Nanobody design against a Micromonosporaceae STAS domain-containing protein

The target is a STAS domain-containing protein from Micromonosporaceae: MTTATVDVTTSSDGTLVIHPLGRLDAEDTIGLRRTVVRAIRHDRPLRLVLDLTDAVDLDPINLGTLAAACHLGDDHQVAVFLDHRSPALAERLHAAGVPRHRLRHVS

The starting binder is a nanobody, numbered sequentially along its chain: QVQLQESGGGLVQAGGSLKLSCTASGLTLSSYGTGWFRQIARKKREFVASINRNGDYTNYLDSVKGRFIISRDDAKNTLYLQMNSLKPEDTAVYYCAAAKGRFVSSNEDYYAYWGQGTQVTVSS

Structure prediction before any mutation:
Amino acid sequence: MTTATVDVTTSSDGTLVIHPLGRLDAEDTIGLRRTVVRAIRHDRPLRLVLDLTDAVDLDPINLGTLAAACHLGDDHQVAVFLDHRSPALAERLHAAGVPRHRLRHVS
Amino acid sequence: QVQLQESGGGLVQAGGSLKLSCTASGLTLSSYGTGWFRQIARKKREFVASINRNGDYTNYLDSVKGRFIISRDDAKNTLYLQMNSLKPEDTAVYYCAAAKGRFVSSNEDYYAYWGQGTQVTVSS
């Protein structure tokens, strides 16, 4: 099992990408929330992408964090998108409060 | 007190190789995301490579991918950058860095600890 990590990258157009990989433990989950909050409140990119294509078995606390990120982004004029490859994950994210227009299926 | 110390820089001909080292004191590198950045004269510092705390996830600047290899020796608390097939455009001051936590990033603002830098000069 690959140890979980989170990669944070800024693309050339200013889009901030937060990319969790693997299965996040409790400390990783706290770090992810802190990173998302920093991105939205301090960095304030026009677009924040949460790339979930390599995340494994996101637990409900992480789903809640991602849904909260969408609402925090709305309050701070940051367009938040969640990229996924799993319709099952997308449905769980929507159930947790992520608006469907923020969910992007990537191939 | 935390200190990162780079070594291994120098003058090398194009096509040559160098191996940079970064020895840490005051922190354990395997507890943090770590990476290498470089600053070409009169330009912003740019990301070169990163390695996560367990050493099983790496990322590279596209222009160095396949030529540079980041690695870490946890027993020596030392981060490495093997630089192969060097080109004149690789000429820069190279810095090692440790993140503010477990995460890795191509964004220098996520790094809390920095070395003083080591000069690499690639002549044609």

Every structure and outcome here is a computed view of the interface, and none is a laboratory measurement.

Round 1 changes the binder's aspartate 56 to arginine in CDR2 and serine 105 to glutamate in CDR3. Asp56 grazes target Thr2 and Thr3, while Ser105 packs against target Val8 and hydrogen-bonds to its backbone. Predicted binding is much weaker, and the starting design remains the incumbent. The variant has no reliable pose, and the two substitutions cannot be judged separately.

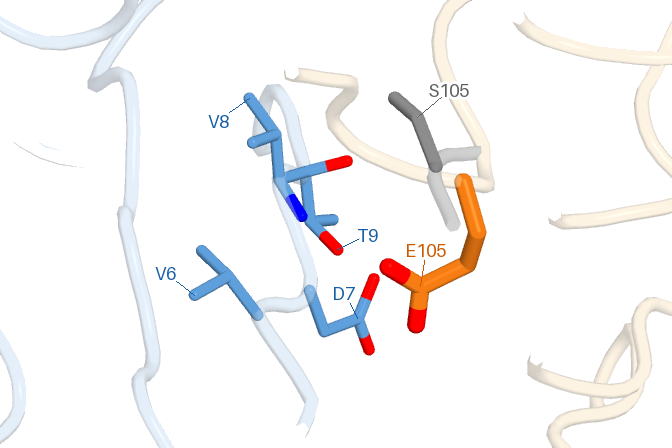
Serine 105 to glutamate, overlaid on the earlier pose near target Val6 to Thr9, with the old side chain gray, the new one orange and target residues blue. Throughout, dashed lines are the polar contacts of just the one model drawn; some don't hold up in repeat predictions, and the text doesn't count them.

Round 2 changes glycine 101 to aspartate, at a CDR3 position with no consistent target contact. The substitution is computed to be favorable and is carried forward. Asp101 forms a salt bridge with Arg34 on a target helix, and binder Lys100 no longer sits close to the like charge of target Arg38. Better charge matching probably outweighs the loss of binder Asn59's hydrogen bond to target Asp7.

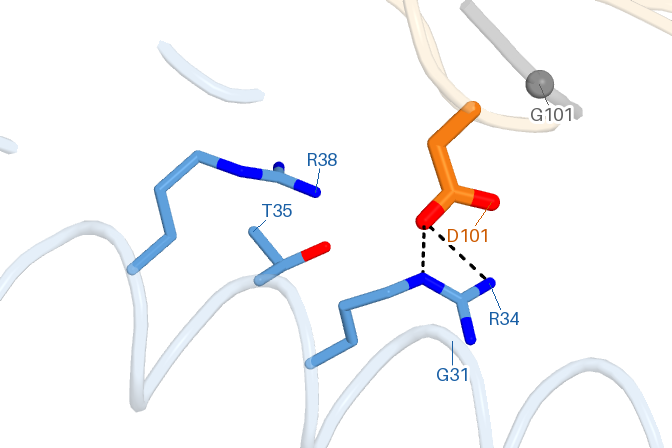
Glycine 101 to aspartate, with target Gly31, Arg34, Thr35 and Arg38.

Round 3 changes serine 106 to threonine in CDR3, where the serine pairs backbone to backbone with target Val8. The modelled interface improves, and this variant becomes the incumbent. Thr106 keeps the pairing and adds packing against target Thr9, while binder Asn59 regains its bond to target Asp7. Threonine's extra methyl group and its preference for extended backbones plausibly suit a place beside a target strand.

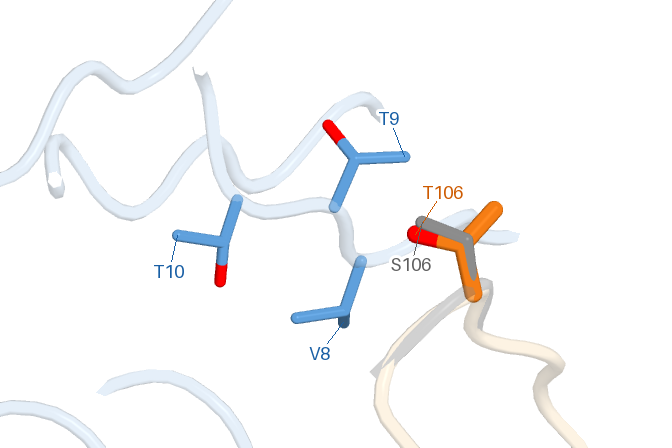
Serine 106 to threonine, with target Val8, Thr9 and Thr10.

Round 4 changes phenylalanine 103 to threonine, replacing a CDR3 ring that rests against target Thr5, Val6, Asp28 and Gly31. The prediction is essentially unchanged, so the incumbent stays. Thr103 only brushes the target, but binder Asn52 and Asp56 gain hydrogen bonds to target Thr5 and the Thr3 backbone. Binder Asn59 and Asn107 lose theirs, and the gains and losses appear to cancel.

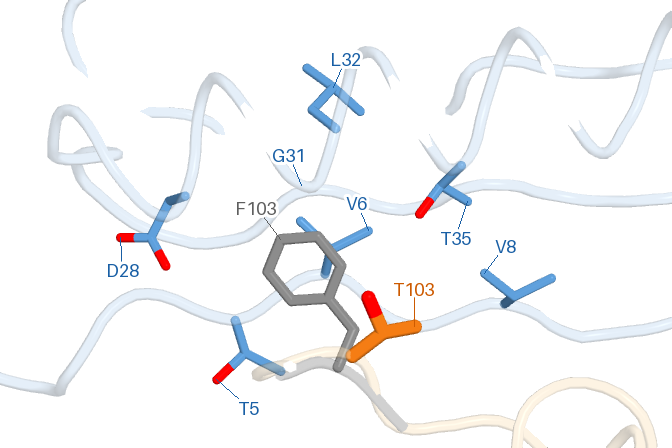
Phenylalanine 103 to threonine, with target Thr5, Val6, Val8, Asp28, Gly31 and Thr35.

Round 5 changes tyrosine 110 to glutamate in CDR3. In the incumbent, this tyrosine makes only glancing contact with target Val8. The variant comes out far behind in the prediction and is dropped. No dependable pose emerges, which so light a contact does not explain. In the starting design, however, the tyrosine hydrogen-bonds to target Asp43, an acid that could repel glutamate.

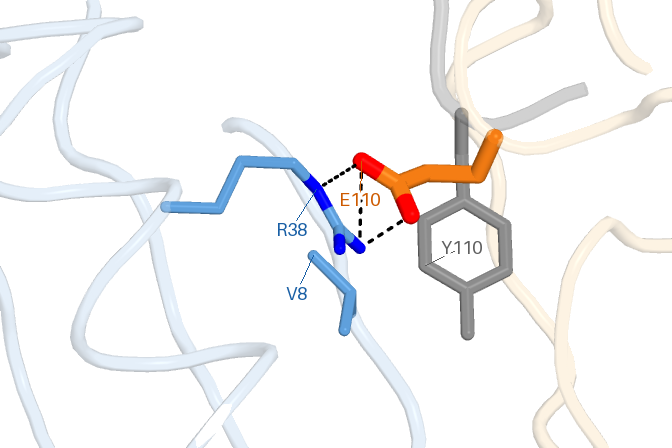
Tyrosine 110 to glutamate, with target Val8 and Arg38.

Round 6 changes aspartate 109 to glutamine, at a CDR3 position that has no lasting contact with the target. Predicted binding is weaker, and the incumbent is kept. Gln109 makes no lasting contact either, so the contacts leave the decline unexplained.

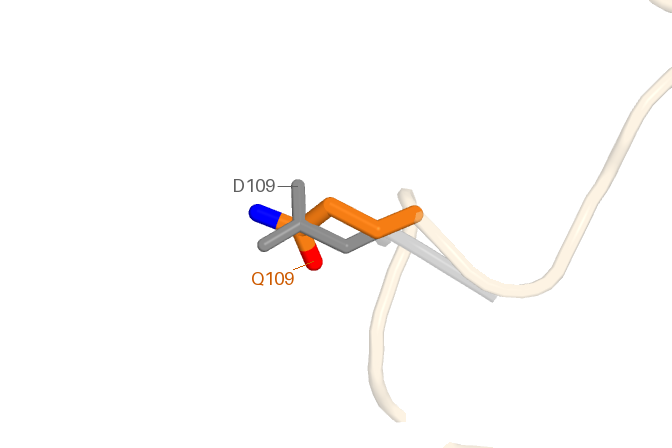
Aspartate 109 to glutamine, with no target residue near enough to be drawn.

Round 7 changes tyrosine 57 to phenylalanine in CDR2. The tyrosine lies against target Thr3, Thr5, Asp7 and Leu21 and hydrogen-bonds to Asp7. The substitution is predicted to destabilize the complex severely and is discarded. The binder has no well-defined placement. Since phenylalanine lacks only the hydroxyl, the bond to Asp7 is probably important.

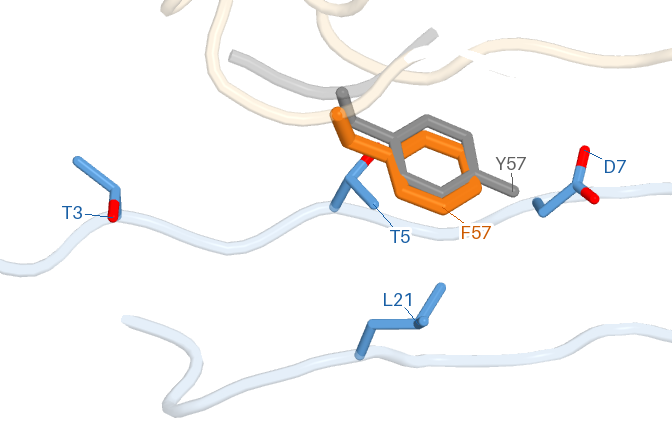
Tyrosine 57 to phenylalanine, with target Thr3, Thr5, Asp7 and Leu21.

Round 8 changes the same tyrosine 57 to glutamine, exchanging the ring and its bond to target Asp7 for a flexible amide. This is computed to be highly unfavorable, and the tyrosine stays. The pose is again uncertain. Glutamine can donate a hydrogen bond, but it presumably lacks the reach and flat packing surface of tyrosine.

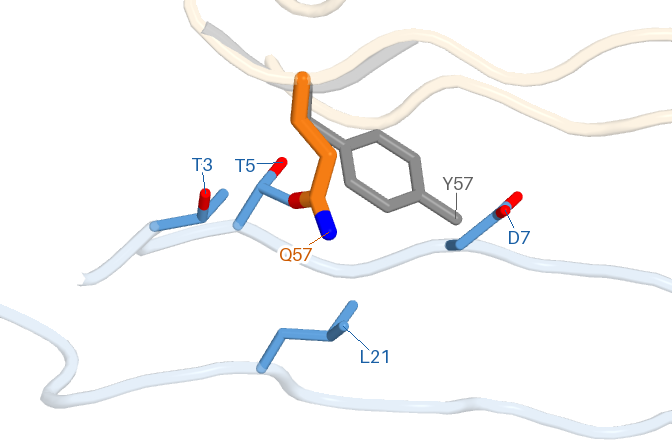
Tyrosine 57 to glutamine, overlaid on the earlier pose, with target Thr3, Thr5, Asp7 and Leu21.

Round 9 changes arginine 102 to proline in CDR3. The arginine packs against target Glu27 and forms a salt bridge with target Asp28. The modelled interface deteriorates sharply, and the incumbent stands. No convincing pose is found. Proline removes the positive charge facing this acidic patch and may also distort the loop.

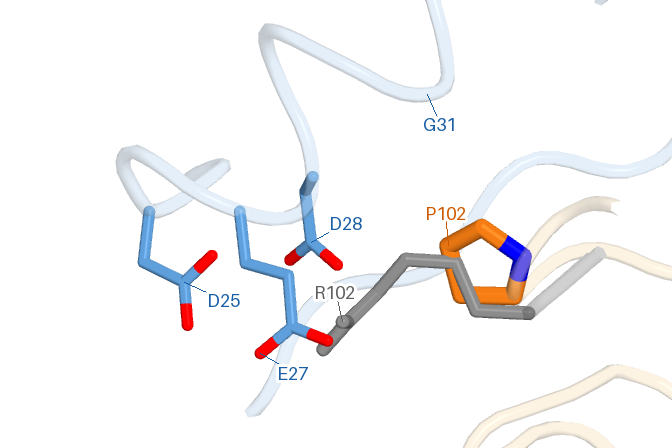
Arginine 102 to proline, with target Asp25, Glu27, Asp28 and Gly31.

Round 10 combines tyrosine 57 to phenylalanine with phenylalanine 103 to serine. Tyr57 supplies packing and a hydrogen bond at target Asp7, while Phe103 lies between the target's Val6 strand and Asp28 helix. Predicted binding is far weaker, and neither substitution is kept. Phe57 still packs against target Asp7 and Leu21 but makes no hydrogen bond, and Ser103 packs against target Val6. The missing tyrosine hydroxyl could be enough to explain the result, given round 7, while the serine's own effect is unknown.

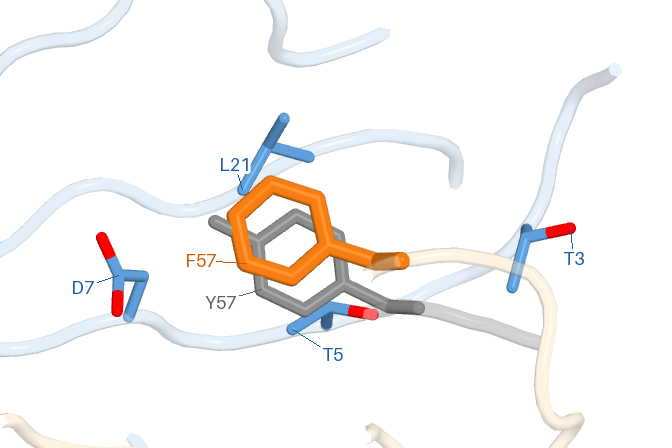
Tyrosine 57 to phenylalanine, with target Thr3, Thr5, Asp7 and Leu21.

Round 11 changes arginine 102 to asparagine, replacing the partner of target Glu27 and Asp28 with a short, neutral side chain. The variant falls well behind in the prediction and is set aside. Asn102 holds no steady contact, and a new salt bridge from binder Arg53 to target Asp25 does not compensate. Because asparagine lacks proline's backbone restrictions, lost charge and reach are the likelier common cause.

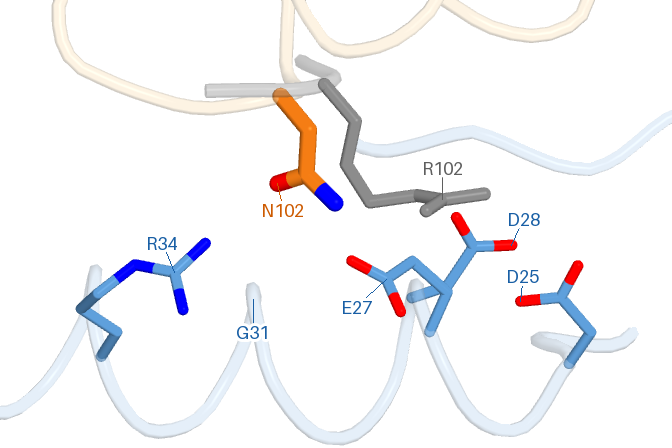
Arginine 102 to asparagine, with target Asp25, Glu27, Asp28, Gly31 and Arg34.

Round 12 changes tyrosine 57 to isoleucine, at the position that covers target Leu21 and bonds to target Asp7. The substitution is computed to be strongly unfavorable and is not adopted. The complex has no settled pose, suggesting that hydrophobic bulk cannot replace a ring carrying a hydroxyl.

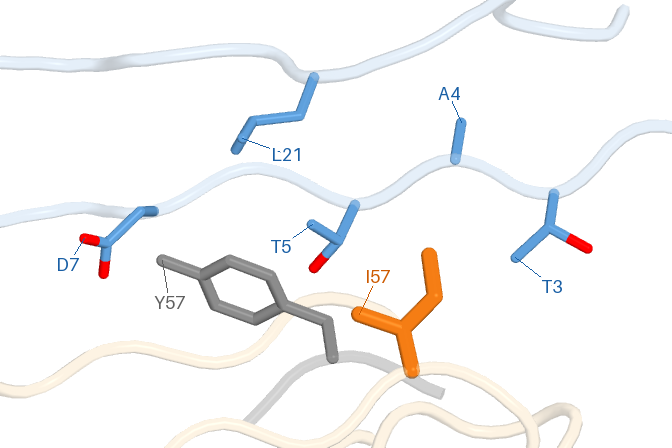
Tyrosine 57 to isoleucine, with target Thr3, Ala4, Thr5, Asp7 and Leu21.

Round 13 changes asparagine 59 to aspartate in CDR2, where the amide hydrogen-bonds to target Asp7. The change is predicted to destabilize the complex greatly, so Asn59 stays. The pose becomes unreliable. Round 2 tolerates losing this bond, so the likelier problem is placing a negative charge beside Asp7.

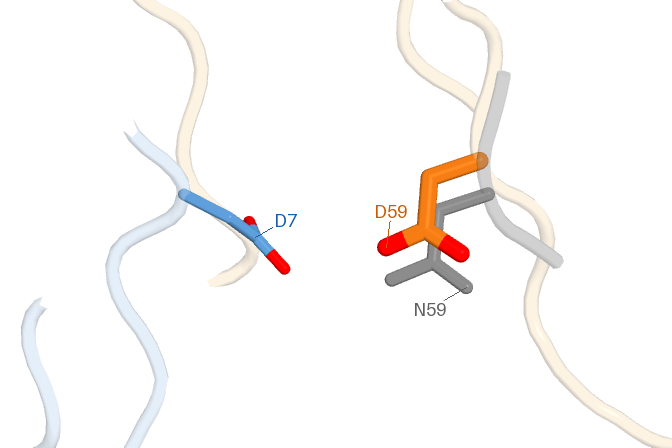
Asparagine 59 to aspartate, with target Asp7.

Round 14 changes threonine 106 to valine. The threonine pairs with the backbone of target Val8 and packs against target Thr9. Predicted binding drops steeply, leaving the incumbent in place. No trustworthy pose results, although valine has nearly the same shape. The hydroxyl shared by serine and threonine seems to matter, but the contacts do not show why.

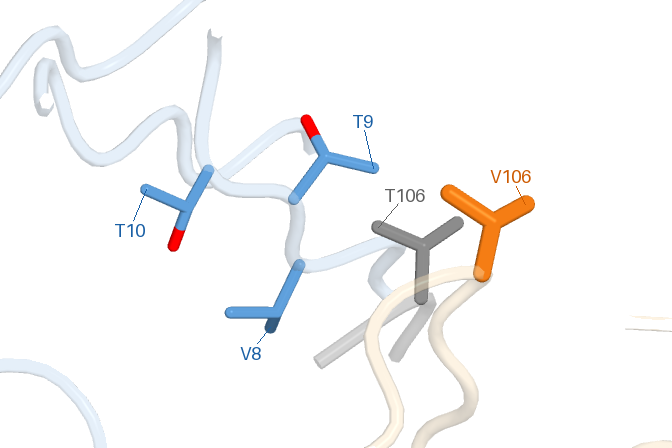
Threonine 106 to valine, with target Val8, Thr9 and Thr10.

Round 15 changes aspartate 56 to glutamine, at a CDR2 position that only skims target Thr3. The modelled interface deteriorates badly, and the aspartate is retained. The binder finds no clear pose, which that faint contact cannot account for. Asp56 may help shape its loop, so the loss in round 1 need not come from Glu105.

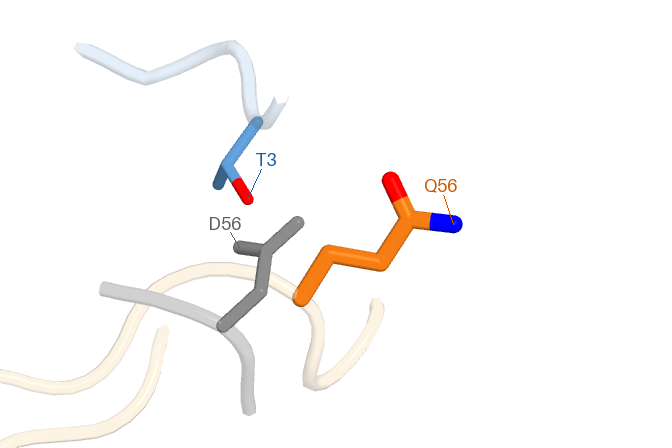
Aspartate 56 to glutamine, with target Thr3.

Round 16 combines phenylalanine 103 to threonine with aspartate 109 to glutamine. Phe103 packs against target Thr5, Val6, Asp28 and Gly31, while Asp109 has no regular partner. The pair comes out ahead in the prediction and becomes the incumbent. Thr103 touches the target lightly, and Gln109 makes a backbone hydrogen bond with target Arg38. The CDR2 gains of round 4 return, and binder Asn59 again loses its bond, but binder Asn107 now keeps its bond to target Thr10. Neither substitution helps alone, so the smaller residue at 103 may let the binder settle where Gln109 becomes useful.

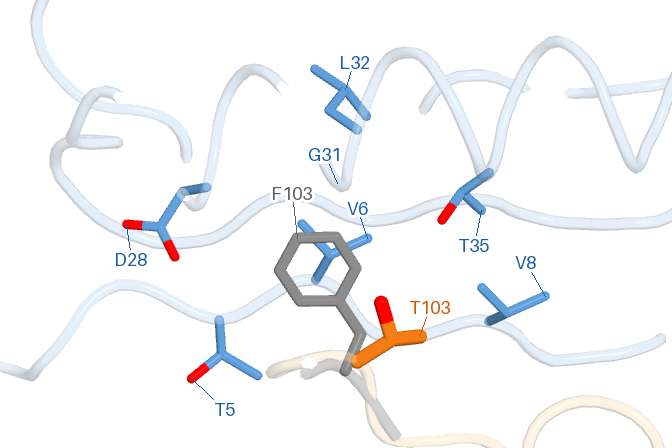
Phenylalanine 103 to threonine, with target Thr5, Val6, Val8, Asp28, Gly31 and Thr35.

Round 17 changes valine 104 to tyrosine and tyrosine 110 to glutamate, both in CDR3. Val104 pairs with the backbone of target Val6 and Val8 and packs against target Asp7. Tyr110 now packs against target Val8 and Arg38 and hydrogen-bonds to target Asp43. The pair is computed to be very unfavorable, and both are dropped. There is no credible pose. Glu110 alone does comparable harm in round 5, so little can be concluded about Tyr104.

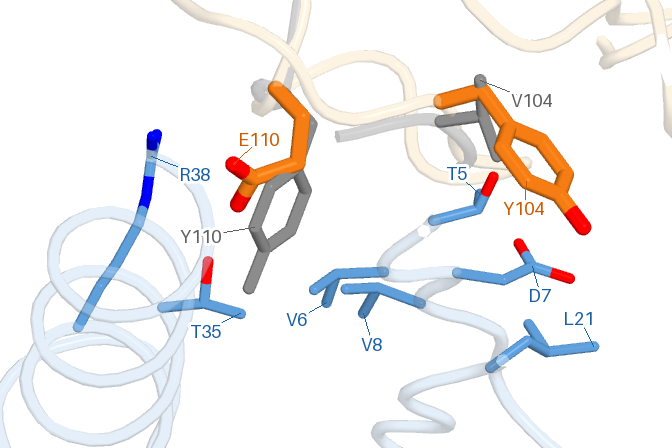
Valine 104 to tyrosine and tyrosine 110 to glutamate, overlaid on the earlier pose, with target Val6, Asp7, Val8, Thr35 and Arg38.

Round 18 changes arginine 102 to tyrosine. In this incumbent, the arginine forms salt bridges with target Asp25, Glu27 and Asp28. Predicted binding is much weaker, and Arg102 remains. Tyr102 packs against target Ala4, Thr5 and Val6 and bonds to the Asp28 backbone, while binder Asp56 loses its hold on target Thr2 and Thr3. The new packing apparently cannot replace the charge pairing.

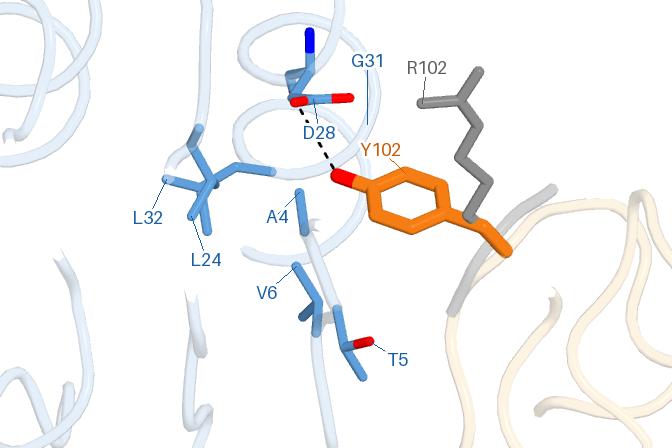
Arginine 102 to tyrosine, with target Ala4, Thr5, Val6, Leu24 and Asp28.

Round 19 changes tyrosine 110 to lysine, removing the ring that lies against target Val8 and Arg38 and the hydroxyl that bonds to target Asp43. The variant comes out far behind in the prediction and is not kept. Its pose is unresolved. Lysine could pair with Asp43 but would also sit near Arg38. With both charges disfavored here, the site probably prefers a neutral aromatic residue.

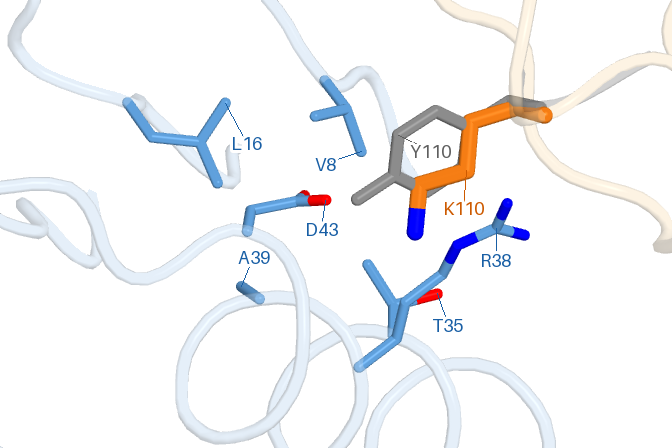
Tyrosine 110 to lysine, overlaid on the earlier pose, with target Val8, Leu16, Thr35, Arg38, Ala39 and Asp43.

The best design overall is the incumbent from round 16, which carries Asp101, Thr103, Thr106 and Gln109. It has a confidently modelled interface and comes out far ahead of the starting design in the prediction.

Its sequence is: QVQLQESGGGLVQAGGSLKLSCTASGLTLSSYGTGWFRQIARKKREFVASINRNGDYTNYLDSVKGRFIISRDDAKNTLYLQMNSLKPEDTAVYYCAAAKDRTVSTNEQYYAYWGQGTQVTVSS

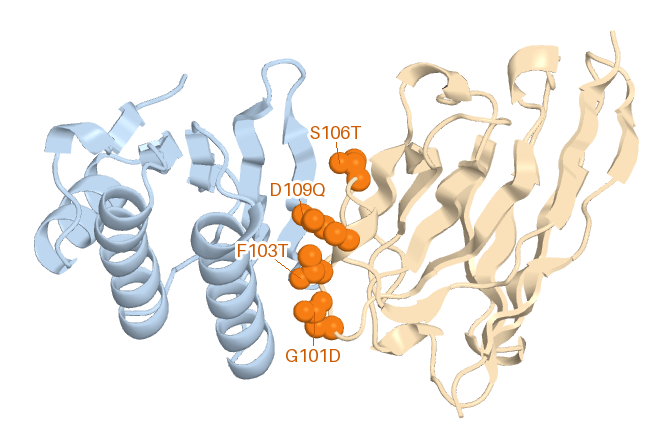
The final complex, with the target pale blue, the binder pale orange and the side chains that differ from the start as orange spheres.

The predictions favor a binder whose CDR3 residues 104 to 106 run along the target strand at Val6 and Val8, with a hydroxyl-bearing side chain at 106, preferably threonine. They favor opposite charges along the target helix, with binder Asp101 facing Arg34 and binder Arg102 facing Asp25, Glu27 and Asp28. Tyrosine is preferred at binder 57, against target Asp7 and Leu21, and at binder 110, against target Val8, Arg38 and Asp43. Binder Asp56 is best kept beside target Thr2 and Thr3, and Thr103 and Gln109 are favored only as a pair. The modelled results argue against a neutral residue at 102, a charge at 110, valine at 106, an acid at 59 and any of the tested replacements for Tyr57.